Side-chain substitutions in an antibody Fv against holo-[acyl-carrier-protein] synthase

The target is holo-[acyl-carrier-protein] synthase from unclassified Gammaproteobacteria: MVIKGVGIDLVENKRIKRLYDTYGLKFASKILGTAELNEFNKSNDKIGYLSKRFASKEALSKAIGIGLYREGLSPKLIEITHNDNGKPYFKENAILKNVMKKYLVNSFSLSISDTSDYSTAVVISE

The starting Fv, numbered sequentially along each chain, is: VH: EVQLVESGGGLVQPGGSLRLSCAASGFTFIESWMHWVRQAPGKGLEWVGAIDLKYGGTNYADSVKGRFTISADTSKNTAYLQMNSLRAEDTAVYYCARSIYLPIGFGLDYWGQGTLVTVSS VL: DIQMTQSPSSLSASVGDRVTITCRASQVIDDDLAWYQQKPGKAPKLLIYAADSLESGVPSRFSGSGSGTDFTLTISSLQPEDFATYYCQQVYNELWTFGQGTKVEIK

This is the structural model for those sequences.
């Protein structure tokens, strides 16, 4: 088991709020996939939800070593879901699997933390 | 106020090289993507490529891939277009333009006034 | 590579006319479509983003509609300052493409 990369991202929640206040659901739909949008619409903390998902997807791109919007790696196509114990993980769809194969990544570990002002995520690729 | 100013255009021979600059002000530079769009005289707009100013990733149109390189110096709030192996069909006004931090779906909200590149013997 | 086809290539119209320009994508691009206005010797100006959302400061006589592959820009009552060339652009993937443009001229 060899760590291939580590990605961390820190997002200021008020920046996400300004974008969401300006663009609304059109902005959210560029960050979130279909399943995530359904959860978002039910969320009591929409800005926190968006901020954490964005930070997580940016951290993923850093852990692979490519930027978002390369190799088909757009935020809405990278979905985060939870297992039965509530732990977050990246859904390995065809797009993510192709990128993982190309960059020799076998797995990801994701951890998310936030305050009222900031959201952060760390991703370890192995 | 957002401002984008292109410079570095001029006359160059086929096979030559030229570097364009796009100086930006009035916004947080690394929170945007910078794009290059060109327009041949009397013709329509052609997207050339873009750079993610935060992470440095680039994308290029097939017509310029391998010949053009987009880069940025975040300490100078400046993006660059390095053009190599220039051809007559590269003759155009070159614009730099900005998209928001998540560019897909929202287009190019601010544009420079352009700089002319002429590729001619 | 996503091709964008505009119709018509040019049109002549009078002040007060309703003008409609169409844009067709070679594949589904959802609502990831922008419209621009360009006057001679000037840089393009964003009019519409996300197919139907009006950019700040753009007059309400401009509107956009459509999703998927077929999109329309409408000017409800043409004004003297609206004589320009209009471009659509797909912003769906990492390789953006413009339509060929539609020139709106004085009749």
């Amino acid at each position: 088991m060899v760590i291939k990369g580590v990605g961390i991202d820190l997002v200021e929640n008020k920046r996400i709020k300004r974008l969401y206040d300006t663009y609304g659901l059109k902005f959210a739909s560029k960050i979130l996939g279909t399943a995530e949008l359904n959860e978002f619409n039910k969320s009591n903390d929409k800005i926190g939800y968006l901020s954490k998902r964005f930070a997580s997807k940016e951290a993923l791109s850093k852990a692979i070593g490519i930027g978002l919007y390369r190799e088909g790696l757009s935020p809405k196509l990278i979905e985060i879901t939870h297992n039965d114990n509530g732990k977050p993980y990246f859904k390995e769809n065809a797009i993510l699997k192709n990128v993982m194969k190309k960059y020799l990544v076998n797995s990801f570990s994701l951890s998310i933390s936030d305050t009222s002002d900031y959201s952060t995520a760390v991703v370890i690729s192995e | 106020e957002v401002q984008l100013v292109e410079s570095g255009g001029g006359l160059v021979q086929p096979g030559g090289s030229l570097r364009l600059s796009c100086a930006a002000s009035g916004f947080t530079f690394i929170e945007s993507w910078m794009h290059w769009v060109r327009q041949a005289p009397g013709k329509g707009l052609e997207w050339v490529g873009a750079i993610d100013l935060k992470y440095g990733g680039t994308n290029y149109a097939d017509s310029v891939k391998g010949r053009f390189t987009i880069s940025a110096d975040t300490s100078k709030n400046t993006a660059y277009l390095q053009m190599n192996s220039l051809r007559a069909e590269d003759t155009a006004v070159y614009y730099c333009a900005r998209s928001i931090y998540l560019p897909i779906g929202f287009g190019l909200d601010y544009w420079g006034q352009g700089t002319l590149v002429t590729v001619s013997s | 590579d996503i091709q964008m086809t505009q119709s018509p290539s040019s049109l002549s119209a009078s002040v007060g006319d309703r003008v409609t320009i169409t844009c067709r994508a070679s594949q589904v691009i959802d609502d990831d479509l922008a419209w621009y206005q360009q006057k001679p010797g000037k840089a393009p100006k964003l009019l519409i983003y996300a197919a139907d959302s009006l950019e700040s400061g753009v007059p309400s006589r401009f509107s956009g509609s459509g999703s998927g592959t077929d999109f329309t820009l409408t000017i409800s009552s043409l004004q003297p300052e609206d004589f320009a060339t209009y471009y659509c652009q797909q912003v769906y993937n990492e390789l953006w493409t413009f339509g060929q443009g539609t020139k709106v001229e004085i009749k």

All structures and binding outcomes here are predictions, untested by experiment.

For the heavy E31D + Y55R mutant, predicted affinity stays about level with the starting design. Heavy Asp31 adds a salt bridge to target Arg15, and heavy Arg55 pairs with target Asp9 and Glu58. However, the arginine also lies near target Lys62, a like charge, and heavy Tyr101 loses its hydrogen bond to target Glu58. Gains and costs may cancel, and the start remains the working design.

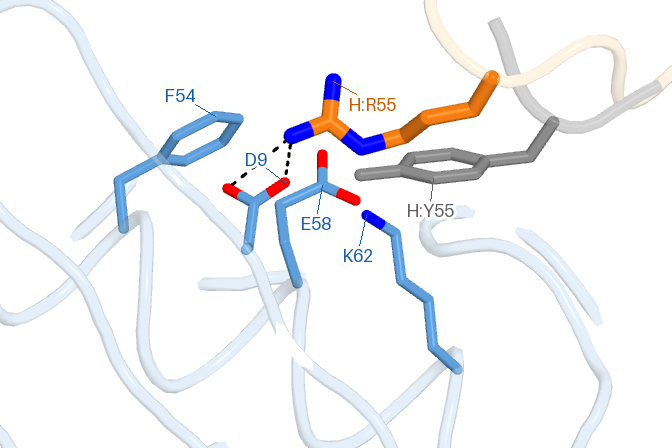
Heavy Y55R is shown with target Asp9, Glu58 and Lys62, with the old side chain gray, the new one orange and target residues blue. Here and below, any dashes link polar atoms that lie close in one sampled model; only those that persist from model to model count as bonds in the text.

Binding of heavy K54E + I104L is modelled next, and the result is a gain. In CDR-H2, heavy Lys54 only grazes target Asp9, whereas glutamate forms a salt bridge with target Arg15. Heavy Leu104 rests on target Tyr69 as isoleucine did, and light Glu94 joins it. Target Lys30 trades its salt bridge with light Asp31 for a hydrogen bond to the heavy Gly105 backbone. Either substitution could be responsible, and both enter the working design.

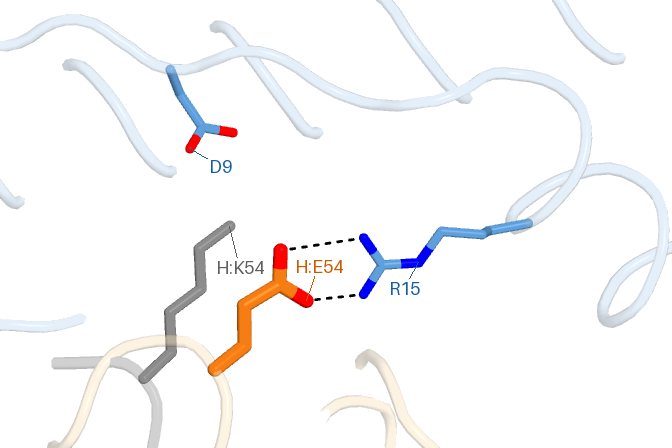
Heavy K54E is shown with target Asp9 and Arg15.

Following heavy Y55V + light S53T, the Fv is predicted to bind more weakly. Heavy Tyr55 hydrogen-bonds to target Asp9 and lies against Glu58 and Lys62, which the short valine scarcely reaches. Heavy Glu54 loses target Arg15 and ends up near the like-charged target Glu58. Light residue 53 only brushes target Lys26 in either form, so the lost tyrosine is the likelier cause. The pair is set aside.

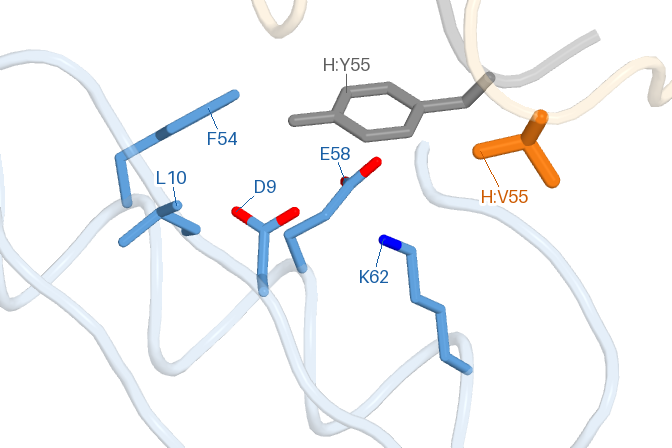
Heavy Y55V is shown with target Asp9, Glu58 and Lys62.

Computationally, heavy Y55V + heavy Y101K + light S53T compares favorably with the working design. It differs from the previous mutant only at heavy 101, in CDR-H3, so the lysine makes the difference in this background. Where heavy Tyr101 leaned on target Arg15, lysine forms a salt bridge with target Glu58, plausibly satisfying an acid that heavy Val55 leaves uncovered. Heavy Leu102 and Pro103 also gain packing, while light Thr53 stays marginal. All three substitutions are kept.

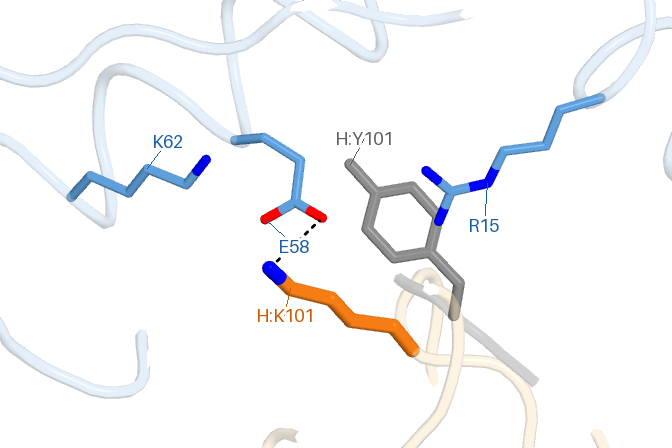
Heavy Y101K is shown with target Arg15, Glu58 and Lys62, with the old binder laid onto the new pose.

For heavy P103Y + light T53W, predicted affinity falls sharply. Heavy Pro103 nestles against target Phe27, Lys30 and Ile31, but tyrosine keeps only Lys30. Although light Trp53 reaches target Tyr23 and Lys26, the Fv shifts and heavy Ile100 leaves target Leu19. The larger rings may not fit the original arrangement, and neither is kept.

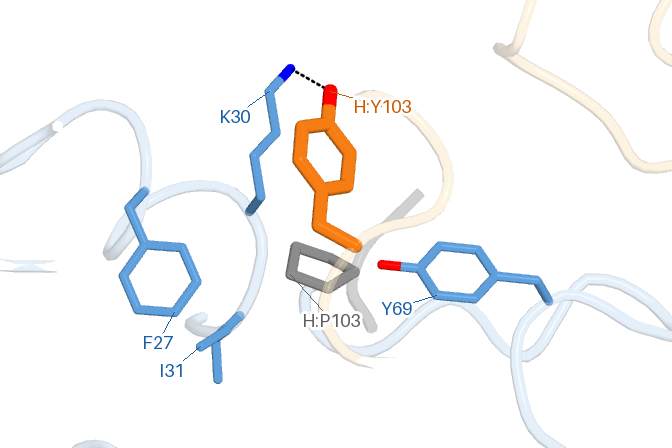
Heavy P103Y is shown with target Phe27, Lys30 and Ile31.

The modelled result for heavy E54I + L102Q is a large loss, with no reliable placement of the Fv. Isoleucine removes an acid lying near target Asp9 and Glu58, which seems harmless. Heavy Leu102, though, sits in a largely nonpolar patch that includes target Ile31, Phe54, Tyr69 and Pro75. Burying a polar amide there is the more plausible problem. The working design stands.

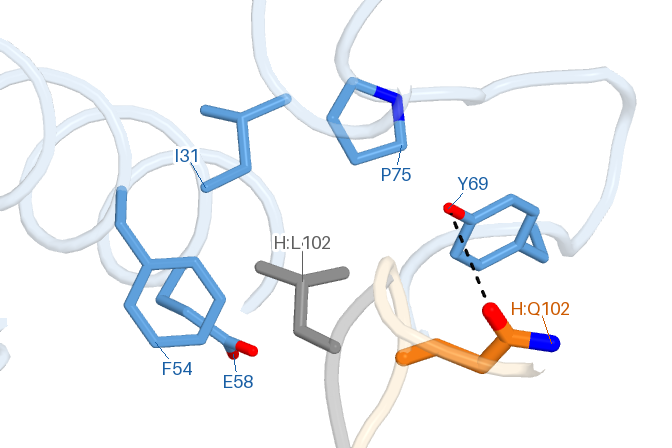
Heavy L102Q is shown with target Ile31, Phe54, Tyr69 and Pro75.

With heavy E31H + N59W + L104I, binding is expected to weaken. Heavy His31 still touches target Arg15 but lacks the glutamate's salt bridge to Arg18. Heavy Trp59 replaces a hydrogen bond to target Arg70 with packing, and heavy Ile104 stays on target Tyr69 without the backbone hydrogen bond. New contacts from heavy Trp33 and Thr58 apparently do not compensate, and the mutant is dropped.

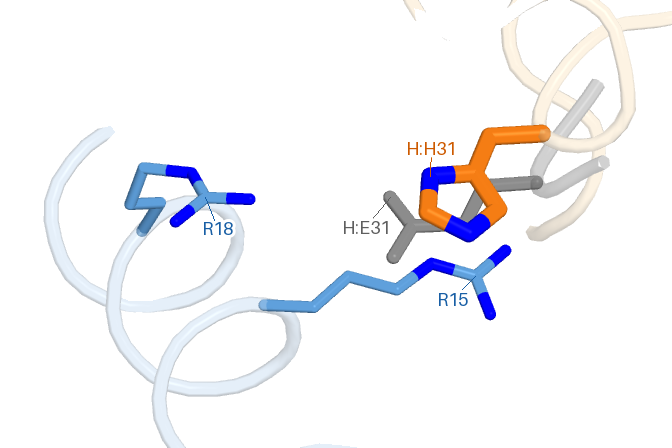
Heavy E31H is shown with target Arg15 and Arg18.

In the computation, heavy N59E + light D32Q binds far less favorably than the working design and finds no dependable pose. Heavy Asn59 hydrogen-bonds to target Arg70, a partner that glutamate could in principle suit. Light Asp32, in CDR-L1, forms a salt bridge with target Lys30 that neutral glutamine cannot. The missing charge is a reasonable suspect, though unproven, and both substitutions are discarded.

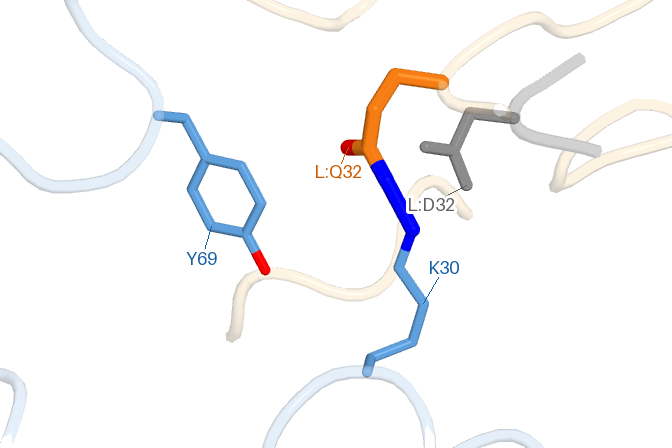
Light D32Q is shown with target Lys30 and Tyr69.

For heavy L102R + light Y49R, predicted affinity falls. Of the patch that heavy Leu102 occupies, arginine retains only target Tyr69. At light 49, a framework position, the tyrosine's packing on target Tyr23 dwindles to a glancing touch. The Fv moves, and heavy Glu31 and Ile100 lose their partners. Charged groups appear ill suited to these packing roles, and neither is adopted.

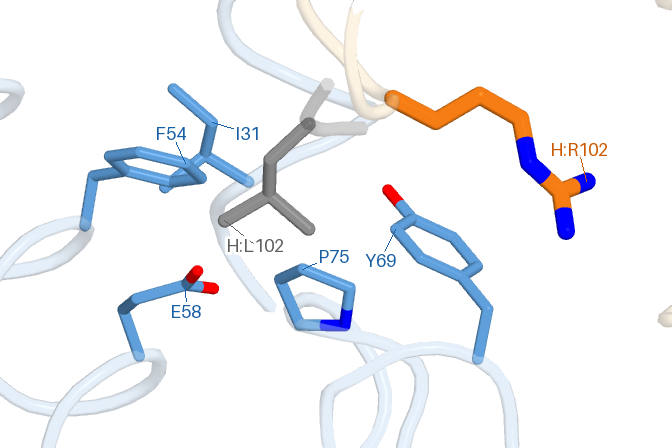
Heavy L102R is shown with target Ile31, Phe54, Glu58 and Tyr69.

Modelling heavy L53T + light V91D gives a gain in binding over the working design. Neither position, in CDR-H2 and CDR-L3 respectively, touches the target consistently before or after, so contacts do not explain the result. An indirect effect on loop shape or overall charge is possible. Both join the working design.

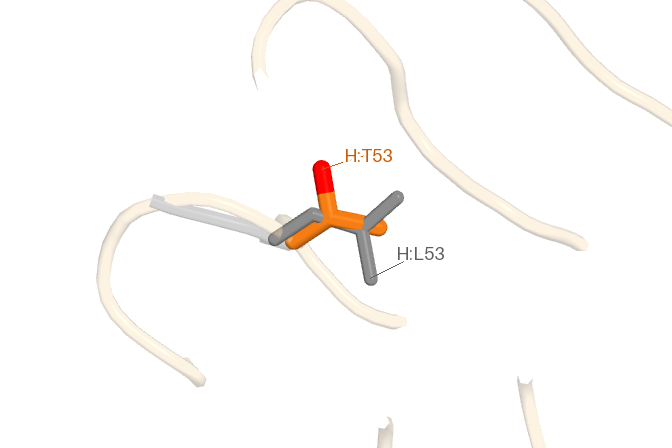
Heavy L53T is shown, with no target residue close enough to draw.

Following heavy L102I + P103L, the Fv is predicted to bind much more weakly. The pose changes, moving both residues toward target Leu19, which heavy Ile100 loses. Heavy Ile102 keeps target Ile31 and Phe54 but leaves Glu58, Leu68 and Tyr69, while heavy Leu103 gives up target Lys30 and Ile31. Both replacements are hydrophobic, which suggests that shape and proline's backbone constraint matter too. They are not retained.

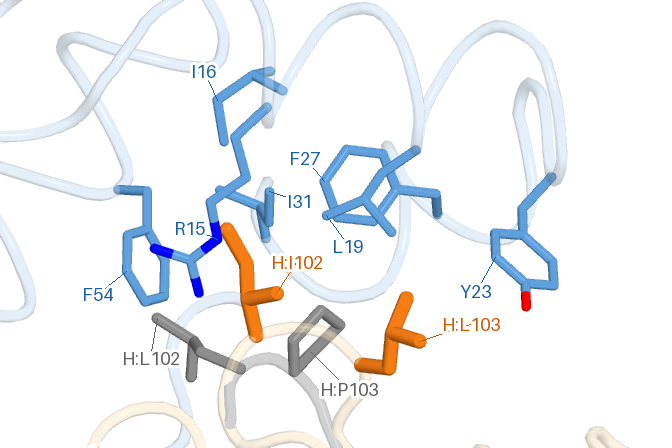
Heavy L102I + P103L is shown with target Leu19, Tyr23, Phe27, Ile31 and Phe54.

Heavy G105S + light D31A compares very unfavorably with the working design in the model. Light Asp31 forms salt bridges with target Lys26 and Lys30, whereas alanine makes no lasting contact. Heavy residue 105 hardly meets target Lys30 either way, yet heavy Leu102 loses part of its packing. The missing acid, a disturbed loop or both may be responsible, and the working design is unchanged.

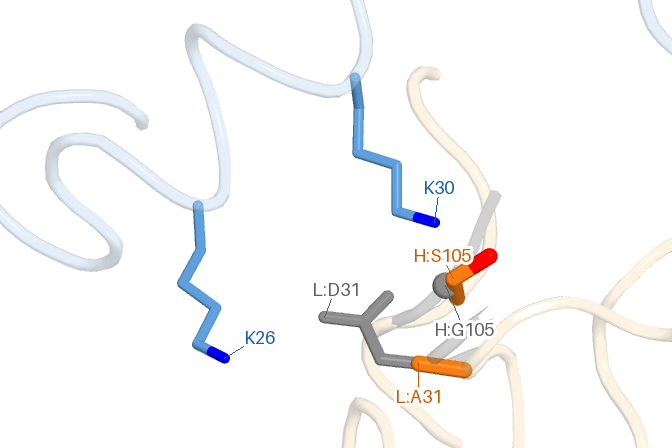
Light D31A + heavy G105S is shown with target Lys26 and Lys30.

For heavy F106D + light D31G, predicted affinity drops steeply, leaving no trustworthy pose. Heavy Phe106 lies across target Tyr23, Lys26, Phe27 and Lys30. Aspartate might seem to suit the lysines, but it cannot replace a ring's contact with aromatic groups and lysine carbon chains. Glycine also removes the salt bridges of light Asp31, so the blame may be shared. Neither is carried forward.

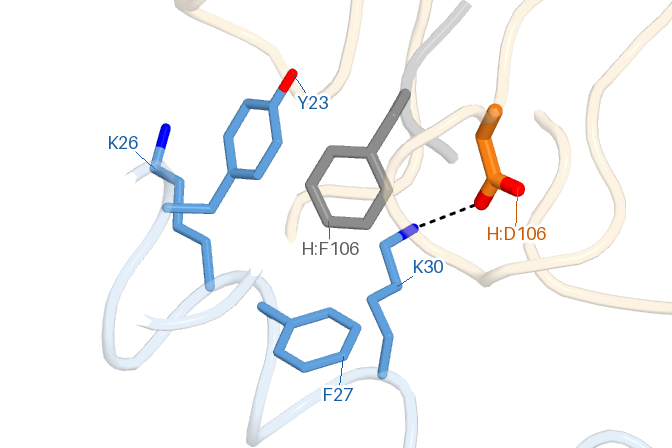
Heavy F106D is shown with target Tyr23, Lys26, Phe27 and Lys30.

For heavy F106Y + light A50Q, the computed result is a large loss of binding. Heavy Tyr106 keeps target Tyr23 and hydrogen-bonds to the Phe27 backbone, but surrenders the rest of the phenylalanine's packing. Light Gln50 rests on target Lys30 instead of the alanine's partner, Lys26, which also loses its salt bridge to light Asp31. This region may have little room for added atoms, and the pair is rejected.

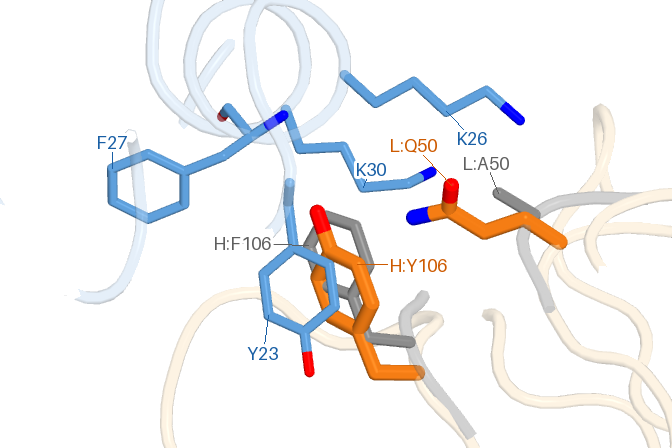
Heavy F106Y + light A50Q is shown with target Tyr23, Lys26, Phe27 and Lys30.

After heavy I100L + P103I, modelled binding is weaker. Heavy Leu100 holds target Leu19 but loses Tyr23. Heavy Ile103 keeps the proline's partners and adds target Tyr69 and Pro75, yet heavy Lys101 loses target Glu58 and sits near the like-charged target Arg15. Extra packing seems not to repay the disruption around it, so the working design stays.

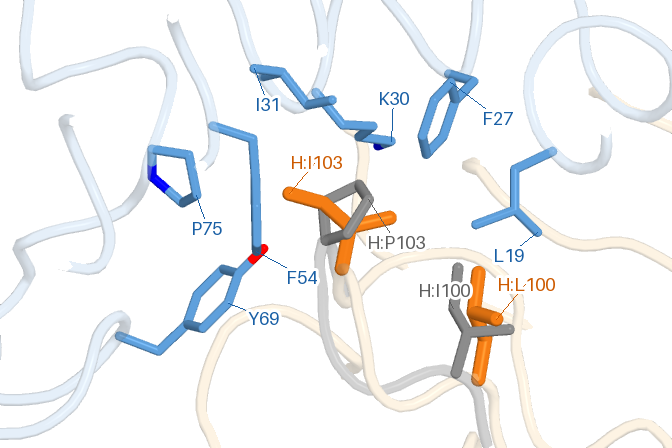
Heavy P103I + I100L is shown with target Leu19, Phe27, Ile31, Tyr69 and Pro75.

The best design carries heavy L53T + K54E + Y55V + Y101K + I104L and light S53T + V91D. It is predicted to bind far better than the start, with a confidently modelled interface. Its sequence is: VH: EVQLVESGGGLVQPGGSLRLSCAASGFTFIESWMHWVRQAPGKGLEWVGAIDTEVGGTNYADSVKGRFTISADTSKNTAYLQMNSLRAEDTAVYYCARSIKLPLGFGLDYWGQGTLVTVSS VL: DIQMTQSPSSLSASVGDRVTITCRASQVIDDDLAWYQQKPGKAPKLLIYAADTLESGVPSRFSGSGSGTDFTLTISSLQPEDFATYYCQQDYNELWTFGQGTKVEIK

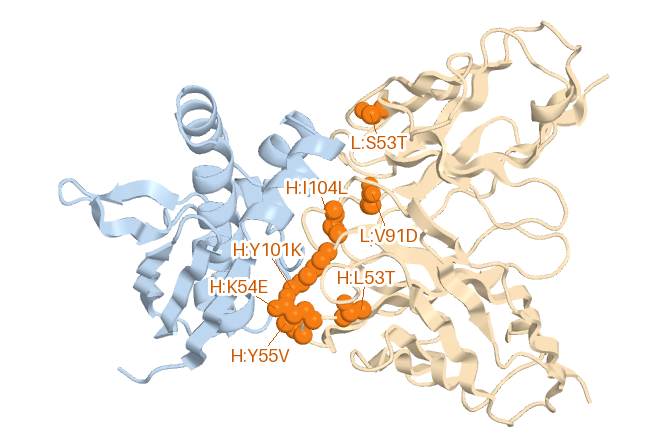
The final complex is shown with the target pale blue, the binder pale orange and the side chains that differ from the start as orange spheres.

The predictions favor a closely fitted, mostly nonpolar CDR-H3. Heavy Ile100 covers target Leu19 and Tyr23, heavy Leu102 and Pro103 occupy the surface around target Phe27, Ile31 and Phe54, heavy Leu104 rests on target Tyr69, and heavy Phe106 spans target Tyr23 to Lys30. Around this core they favor complementary charge: heavy Lys101 for target Glu58, heavy Glu31 for target Arg15 and Arg18, and light Asp30, Asp31, Asp32 and Asp52 for target Lys26, Lys30 and Lys76. Light Tyr49 and the small light Ala50 complete the packing.

The models argue against polar side chains at heavy 102 or 106, replacing heavy Pro103, and removing the acids at light 31 and 32, although each of these changes was made alongside another. Even similar hydrophobic residues are not safe swaps in this core, and a new contact is worth little if it displaces the established ones.